# Mutating a nanobody against a putative zinc protease domain

The target is a putative ATP-dependent zinc protease domain-containing protein from Candidatus Woesearchaeota.

Target sequence: MQIFNNFPTLYDKKRADIMKHTVIGLVENVKICRRTYKARIDTGAKRCSIDKTIARKLGLGPIIKTAKVKSVHGESERPVVKTTVTIKNRTFNATFNLADRKEMSYPVLIGRNVLKHGFLIDTMKQ

Starting nanobody: QVQLVETGGGLVQPGGSLRLSCTASGFTFGNSIMTWYRQAPGKQRELVAVIWLKDGYSNYTDSVRGRFTISRDNTKNMVYLQMNSLKPEDTAVYYCNVNGSKSWGQGTQVTVSS

Here is the predicted structure of the unmutated complex.
């Protein structure tokens, strides 16, 4: 006779692991310094990025380092600052590179330095 | 090809001032990010300040904020670092750089000593 009152099946464990994650779309509203911005969710980016004009408006700084960023246009070094960011009611103290994002679809990009903290991306959410 | 020439270093007493200049040639000066770095003997090169040449937005490391000012003159292809209230720990060779280029100038020595 088998009694497994307290041992969930493998299927139940996988469902529970998924439920520990926060589901987000490809675009999310994020809060930085009490201001809300649309952000691209980008698993291809190591680090978050924010438009330098917004960084100035928010008074972000000091710069703590530069970091290499690869793009289709080659490598560049971008200044890095640290700030808090809130997404889906979860708050992180994270690093952001500063970039000229005026011509980009979104002023903020959320990269793996935040996404590694228990997010699942649903590509059908916008 | 990027070429960088740093000038304006020297010996100065604590509390003194110096203005460094960086002449850059190569390309795309107006859309570039320029950075000042410094390197003390036996230490790694460290960040000091950055400026976007297009609009003059600048930012600093905490150790120099309030004392150093980065600026540019796009008509002369020049970037400057005004260093005020100098301290002995500011002693280093100062380098400018564009867009994280692998090309470096010879730098300019700044020595702050009593």
């Amino acid at each position: 006779m088998q009694i497994f009152n307290n041992f969930p099946t493998l299927y139940d464990k996988k469902r529970a692991d998924i439920m520990k994650h926060t589901v987000i779309g490809l675009v999310e509203n994020v809060k930085i310094c009490r201001r809300t911005y649309k952000a691209r969710i980008d698993t291809g980016a190591k680090r978050c990025s924010i438009d330098k004009t917004i960084a100035r408006k928010l008074g972000l700084g000091p710069i703590i380092k530069t970091a290499k960023v690869k793009s289709v246009h080659g490598e560049s070094e971008r200044p890095v600052v640290k700030t808090t960011v809130t997404i889906k009611n979860r708050t992180f103290n994270a690093t952001f590179n500063l970039a000229d994002r005026k011509e980009m679809s979104y002023p903020v990009l959320i990269g793996r330095n935040v996404l590694k903290h228990g997010f699942l991306i649903d590509t059908m959410k916008q | 090809q990027v070429q960088l020439v740093e000038t304006g270093g020297g010996l100065v007493q604590p509390g003194g001032s110096l203005r460094l200049s960086c002449t850059a040639s190569g390309f795309t000066f107006g859309n570039s990010i320029m950075t000042w770095y410094r390197q003390a003997p036996g230490k790694q090169r460290e960040l000091v300040a950055v400026i976007w040449l297009k609009d003059g937005y600048s930012n600093y490391t905490d150790s120099v904020r309030g004392r150093f000012t980065i600026s540019r003159d796009n008509t002369k292809n020049m970037v400057y670092l005004q260093m005020n209230s100098l301290k002995p720990e500011d002693t280093a060779v100062y380098y400018c750089n564009v867009n994280g280029s692998k090309s470096w100038g010879q730098g300019t020595q700044v020595t702050v000593s009593s």

The site on the target spans helix residues K52, T53, A55 and R56, the L60–I63 loop, strand residues including K65, T66, E77, P79 and L98, and loop residue D100. Both chains are numbered sequentially, without an antibody numbering scheme. All structures and outcomes here are computed, and none has been tested by experiment.

Every mutation is in the nanobody and is judged against the working design, initially the starting sequence.

## D55→P and N99→S

Problem: D55 in CDR2 forms a salt bridge with target K52, and N99 in CDR3 grazes target E75, S76 and E77. What do proline and serine do here?

Solution: The modelled interaction gets much weaker, with no reliable pose. Proline cannot form the salt bridge, but either mutation could be responsible.

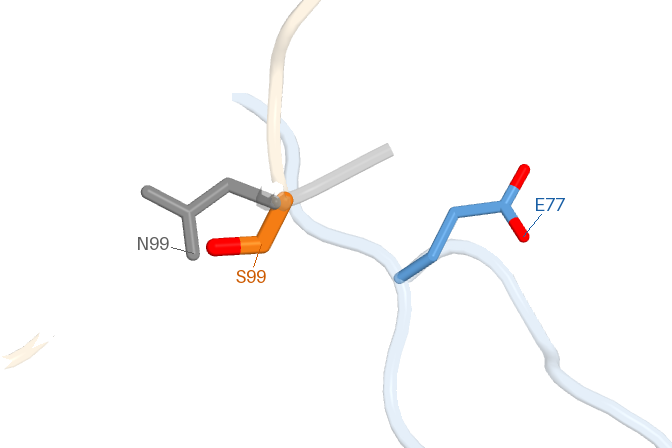
N99→S near target E77, overlaid on the earlier pose; in close-ups the old side chain is gray, the new one orange and the target blue. Only one of the repeated predictions is pictured each time, with dashes for its possible hydrogen bonds; some don't hold up in repeat predictions, and the text doesn't count them.

## I33→H and N99→Y

Problem: I33 in CDR1 brushes target E77, and N99 lies lightly against target E75–E77. How do rings fare at both positions?

Solution: The pair is predicted to impair binding severely, leaving the placement uncertain. Crowding is possible, though the sparse original contacts explain little.

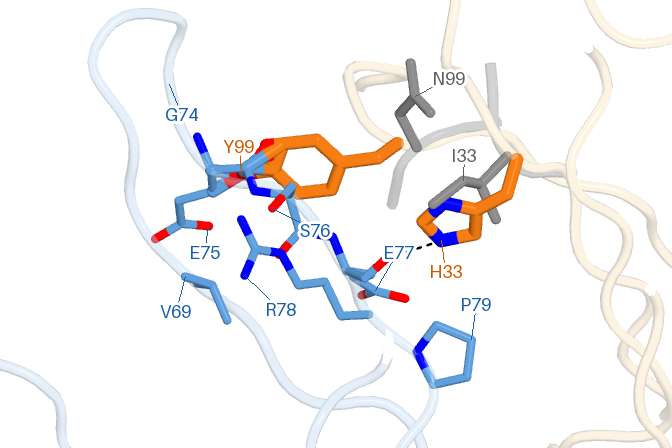
N99→Y and I33→H with target residues including E75–P79.

## V50→I and N99→R

Problem: V50 in CDR2 rests against target I63 and P79, while N99 skims target E75–E77. What happens when both grow?

Solution: Predicted binding falls sharply, and no dependable complex emerges. Arginine might seem suited to the nearby glutamates, but its effect cannot be separated from isoleucine's.

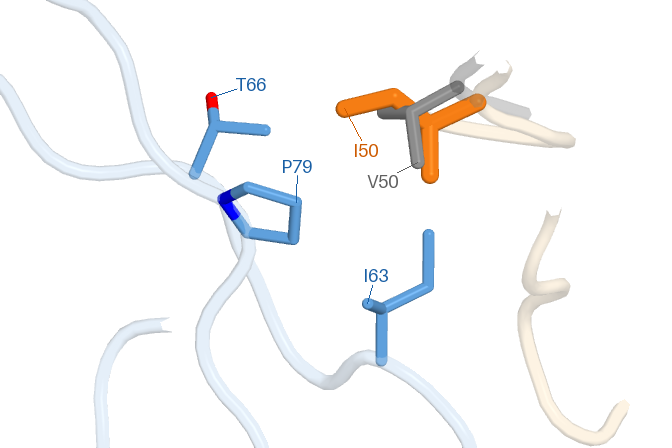
V50→I with target I63, T66 and P79.

## K54→S and Y57→L

Problem: In CDR2, K54 has no lasting contact, while Y57 lies against target K52, R56 and L98. What do smaller side chains change?

Solution: The modelled interaction gets stronger, and this variant becomes the working design. L57 keeps target K52 and R56 but gives up L98, and S54 just reaches target K52. Leucine may fit the hydrocarbon stems of those basic residues better, though this variant cannot apportion credit.

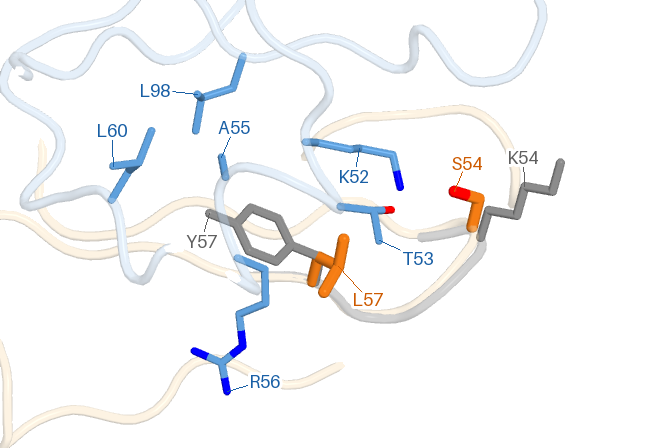
Y57→L and K54→S with target residues including K52, R56 and L98.

## L57→Y and N99→F

Problem: L57 leans on target K52 and R56, and N99 grazes target E77. What if tyrosine returns alongside a phenylalanine at 99?

Solution: This is predicted to impair binding greatly, with no trustworthy pose. The starting design accommodates Y57, so suspicion falls on F99.

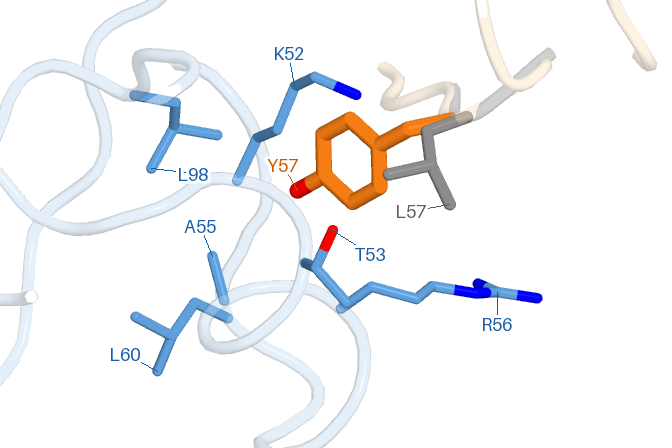
L57→Y overlaid on the earlier pose, with target residues including K52, R56 and L98.

## W52→F

Problem: The nanobody's W52, in CDR2, contacts target K52, P79 and L98. How does a smaller aromatic compare?

Solution: The modelled interaction gets weaker. F52 keeps the same partners, and nanobody I33 gains contact with target E77, so the contacts do not explain the decline.

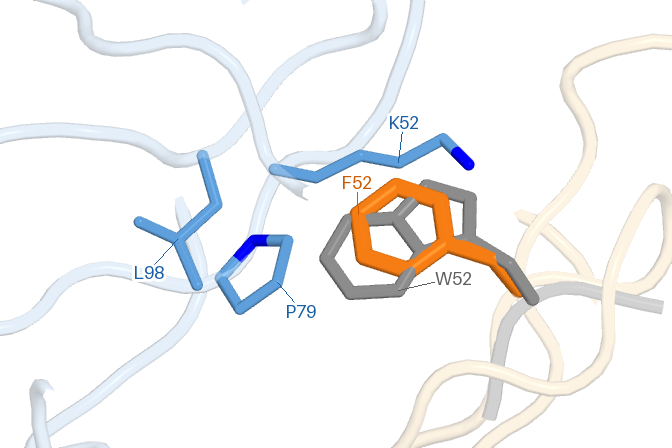
W52→F with target K52, P79 and L98.

## G100→N

Problem: G100 in CDR3 only skims target K68 and E77. What does a polar side chain do there?

Solution: It is predicted to impair binding. N100 settles against target E77 and hydrogen-bonds to it, but framework Y37 loses its hydrogen bond to target T66. The new bond may come at the cost of a more useful one.

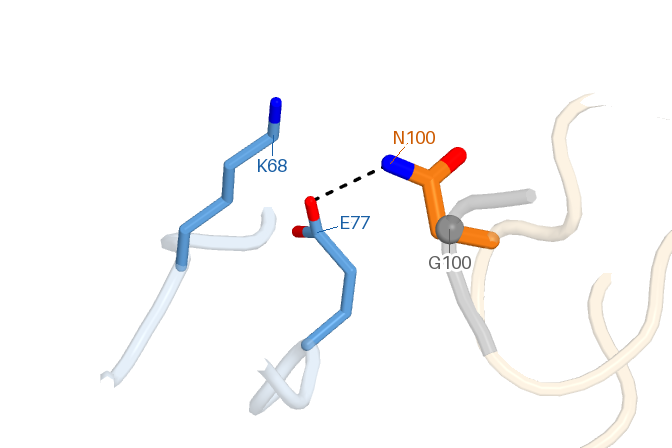
G100→N with target K68 and E77.

## V50→L

Problem: V50 meets the hydrophobic target residues I63 and P79. What is the effect of leucine alone?

Solution: The modelled interaction gets far weaker. L50 retains both partners, but nanobody T61 loses contact with target I63. The longer side chain may push the surfaces apart.

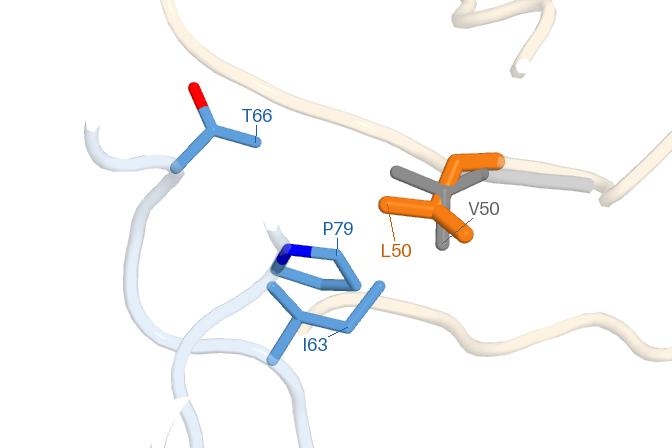
V50→L with target I63, T66 and P79.

## S54→W and N59→M

Problem: S54 brushes target K52. N59, also in CDR2, touches target I63 and hydrogen-bonds to the backbone of target L60. How do two larger, more hydrophobic residues fare?

Solution: A large loss of binding is predicted. W54 hydrogen-bonds to target D100, and M59 contacts target I63 and L98 but lacks the backbone bond. Nanobody D55 now sits near the like-charged target D100, while L57 loses target K52 and T61 loses target I63. Repulsion and lost contacts probably outweigh the gains.

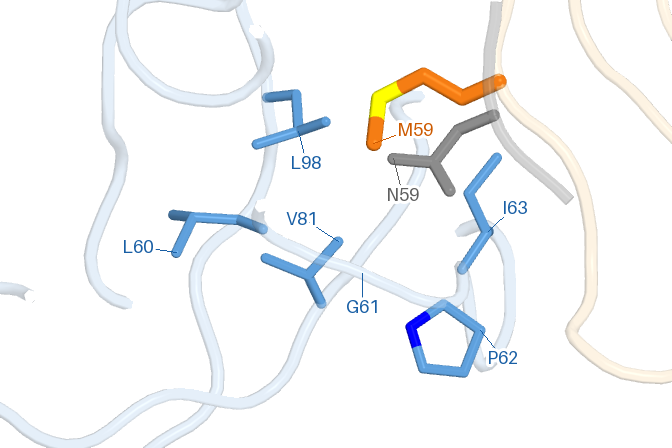
N59→M with target L60–I63, V81 and L98.

## L57→D and K102→V

Problem: L57 sits against the positive target residues K52 and R56, and K102 in CDR3 makes no stable contact. What follows from aspartate and valine?

Solution: The modelled interaction weakens, even though D57 forms salt bridges with both and a hydrogen bond to target T53. V102 stays clear of the target. Exposed salt bridges may not repay the cost of shedding water, but V102 could also matter indirectly.

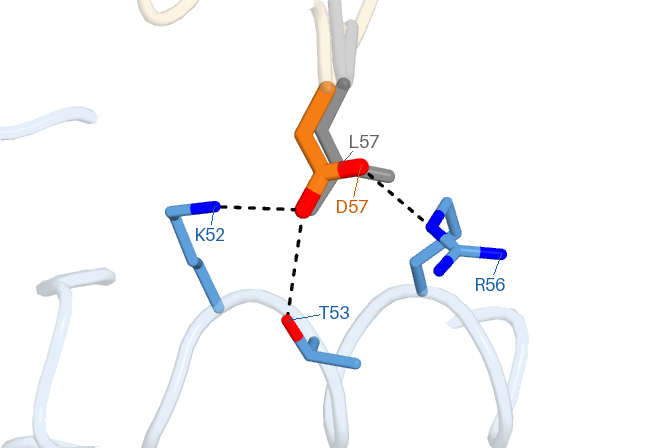
L57→D with target K52, T53 and R56.

## I33→V and S54→A

Problem: I33 now rests on target P79, and S54 grazes target K52. What comes of trimming both?

Solution: Predicted binding drops steeply, and the pose becomes unreliable. Valine may reach target P79 less well, but the contacts hardly explain so large an effect.

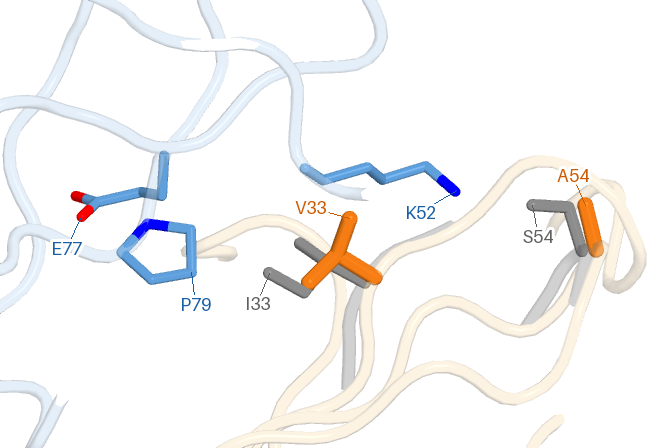
I33→V and S54→A with target K52, E77 and P79.

## V50→Y

Problem: V50 lies against target I63 and P79. What does an aromatic ring do in its place?

Solution: Tyrosine is predicted to impair binding heavily, with no convincing placement. Together with the leucine result, this suggests a space that suits a small side chain.

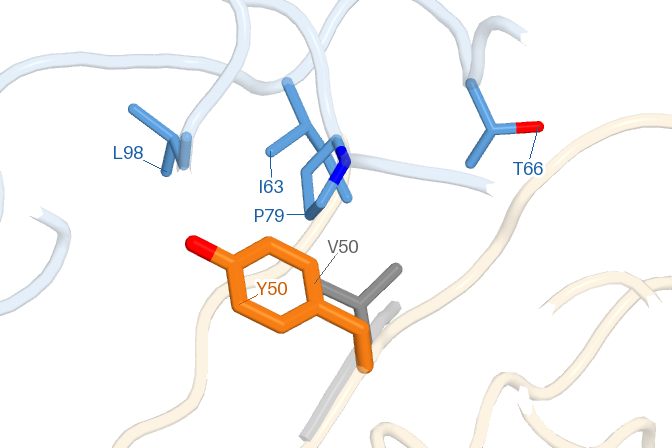
V50→Y with target I63, T66, P79 and L98.

## N59→W

Problem: N59 touches target I63 and hydrogen-bonds to the target's L60 backbone. How does tryptophan compare?

Solution: It is predicted to improve binding and joins the working design. W59 keeps both interactions and also reaches target K52, A55, R56 and L98. Nanobody S58 gains a backbone hydrogen bond to target R56. The indole probably succeeds by combining a broad surface with an NH donor, which methionine lacks.

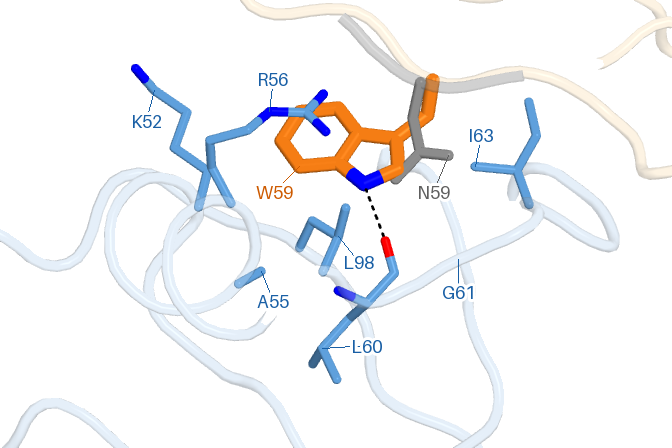
N59→W with target residues including A55, R56, L60, I63 and L98.

## S54→K

Problem: S54 makes only glancing contact with target K52. What happens when the original lysine returns?

Solution: The modelled interaction is essentially unchanged, and the working design keeps serine. K54 finds no lasting partner. This suggests that Y57→L supplied most of the earlier gain.

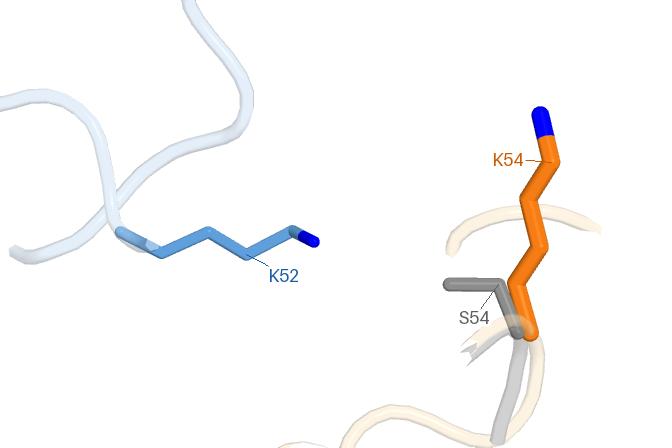
S54→K with target K52.

## D55→Y and G100→K

Problem: D55 pairs with target K52, while G100 brushes target K68 and E77. What do tyrosine and lysine bring?

Solution: The modelled interaction becomes much weaker, without a credible pose. Losing the salt bridge and adding bulk at 100 are both plausible causes.

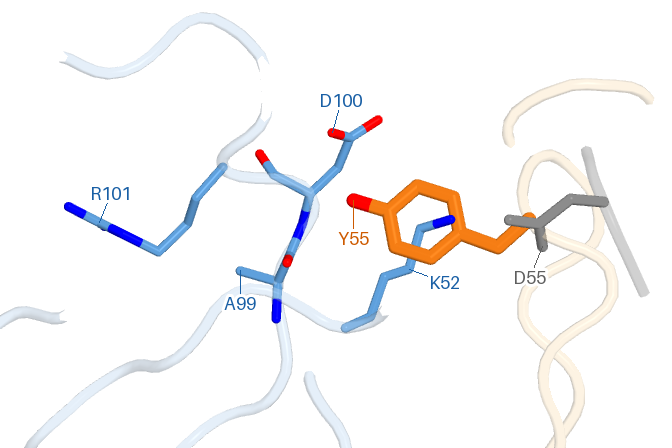
D55→Y overlaid on the earlier pose, with target K52, A99, D100 and R101.

## S58→E

Problem: S58 in CDR2 makes a backbone hydrogen bond to target R56. What does a negative side chain do here?

Solution: Glutamate is predicted to impair binding. The backbone bond survives, but no salt bridge appears, and neighboring W59 loses both target K52 and its bond to the target's L60 backbone. The mutation seems to unseat the tryptophan.

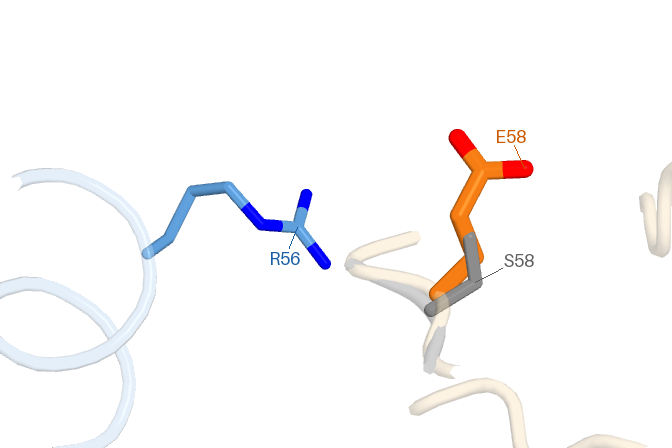
S58→E with target R56.

## I33→P and W59→R

Problem: I33 lightly meets target E77–P79. W59 contacts target K52, A55, R56, I63 and L98 and bonds to the L60 backbone. How do proline and arginine fare?

Solution: Modelled binding is far weaker, and no pose can be trusted. Arginine would replace a broad ring with positive charge near target K52 and R56, and proline may distort CDR1.

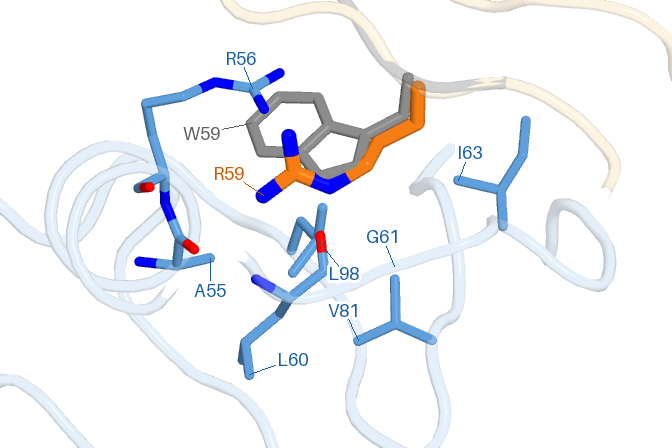
W59→R overlaid on the earlier pose, with target residues including R56, L60 and I63.

## T28→S and W52→F

Problem: T28 in CDR1 has no persistent contact, and nanobody W52 now touches target K52 and A99. What do serine and phenylalanine do in this setting?

Solution: The modelled interaction gets stronger, and both mutations enter the working design. F52 contacts target K52, P79 and L98, while S28 stays off the target. W52→F alone was unfavorable earlier. The smaller ring may fit better now that W59 also reaches target L98, but an indirect contribution from S28 cannot be excluded.

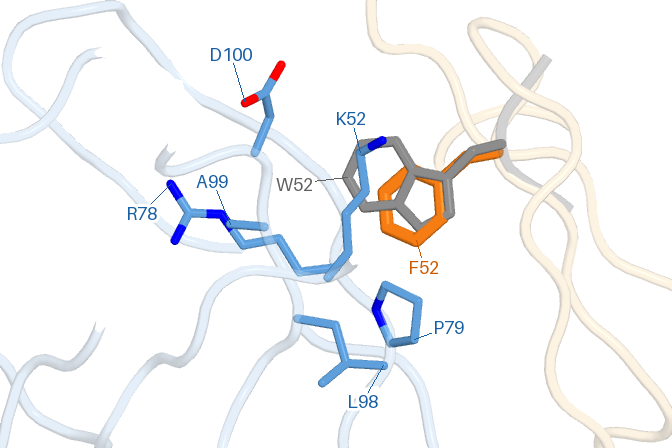
W52→F with target residues including K52, P79 and L98.

## The resulting design

The best design overall carries T28→S, W52→F, K54→S, Y57→L and N59→W. It has a confidently modelled interface and is predicted to bind far better than the start.

Final nanobody: QVQLVETGGGLVQPGGSLRLSCTASGFSFGNSIMTWYRQAPGKQRELVAVIFLSDGLSWYTDSVRGRFTISRDNTKNMVYLQMNSLKPEDTAVYYCNVNGSKSWGQGTQVTVSS

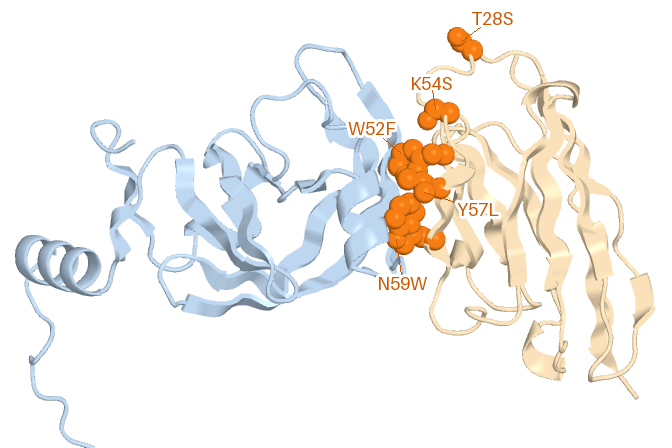
The final complex, with the target pale blue, the nanobody pale orange and side chains that differ from the start as orange spheres.

## What this target wants from a binder

The predictions favor an interface built around CDR2. The clearest gain comes from tryptophan at nanobody position 59, which spans the target's helix, I63 and L98 while hydrogen-bonding to its L60 backbone. They also favor a small valine at 50 against target I63 and P79, leucine at 57 against target K52 and R56, and an aromatic at 52, whose best size appears to depend on context. Serine and lysine do about equally well at 54.

The favored design keeps D55's salt bridge to target K52, the backbone bonds from S58 to target R56 and Y60 to target I63, and Y37's bond to target T66. I33 covers target E77–P79, framework L47 meets target I63 and K65, and D62 meets target P62.

The predictions argue against enlarging nanobody residues 50 or 100, and against adding acids at 57 or 58 merely because the target's helix is positive. Every variant altering I33, D55 or N99 fares much worse, though always with a second mutation present. A new polar contact is worth little in these models when it displaces contacts already in place.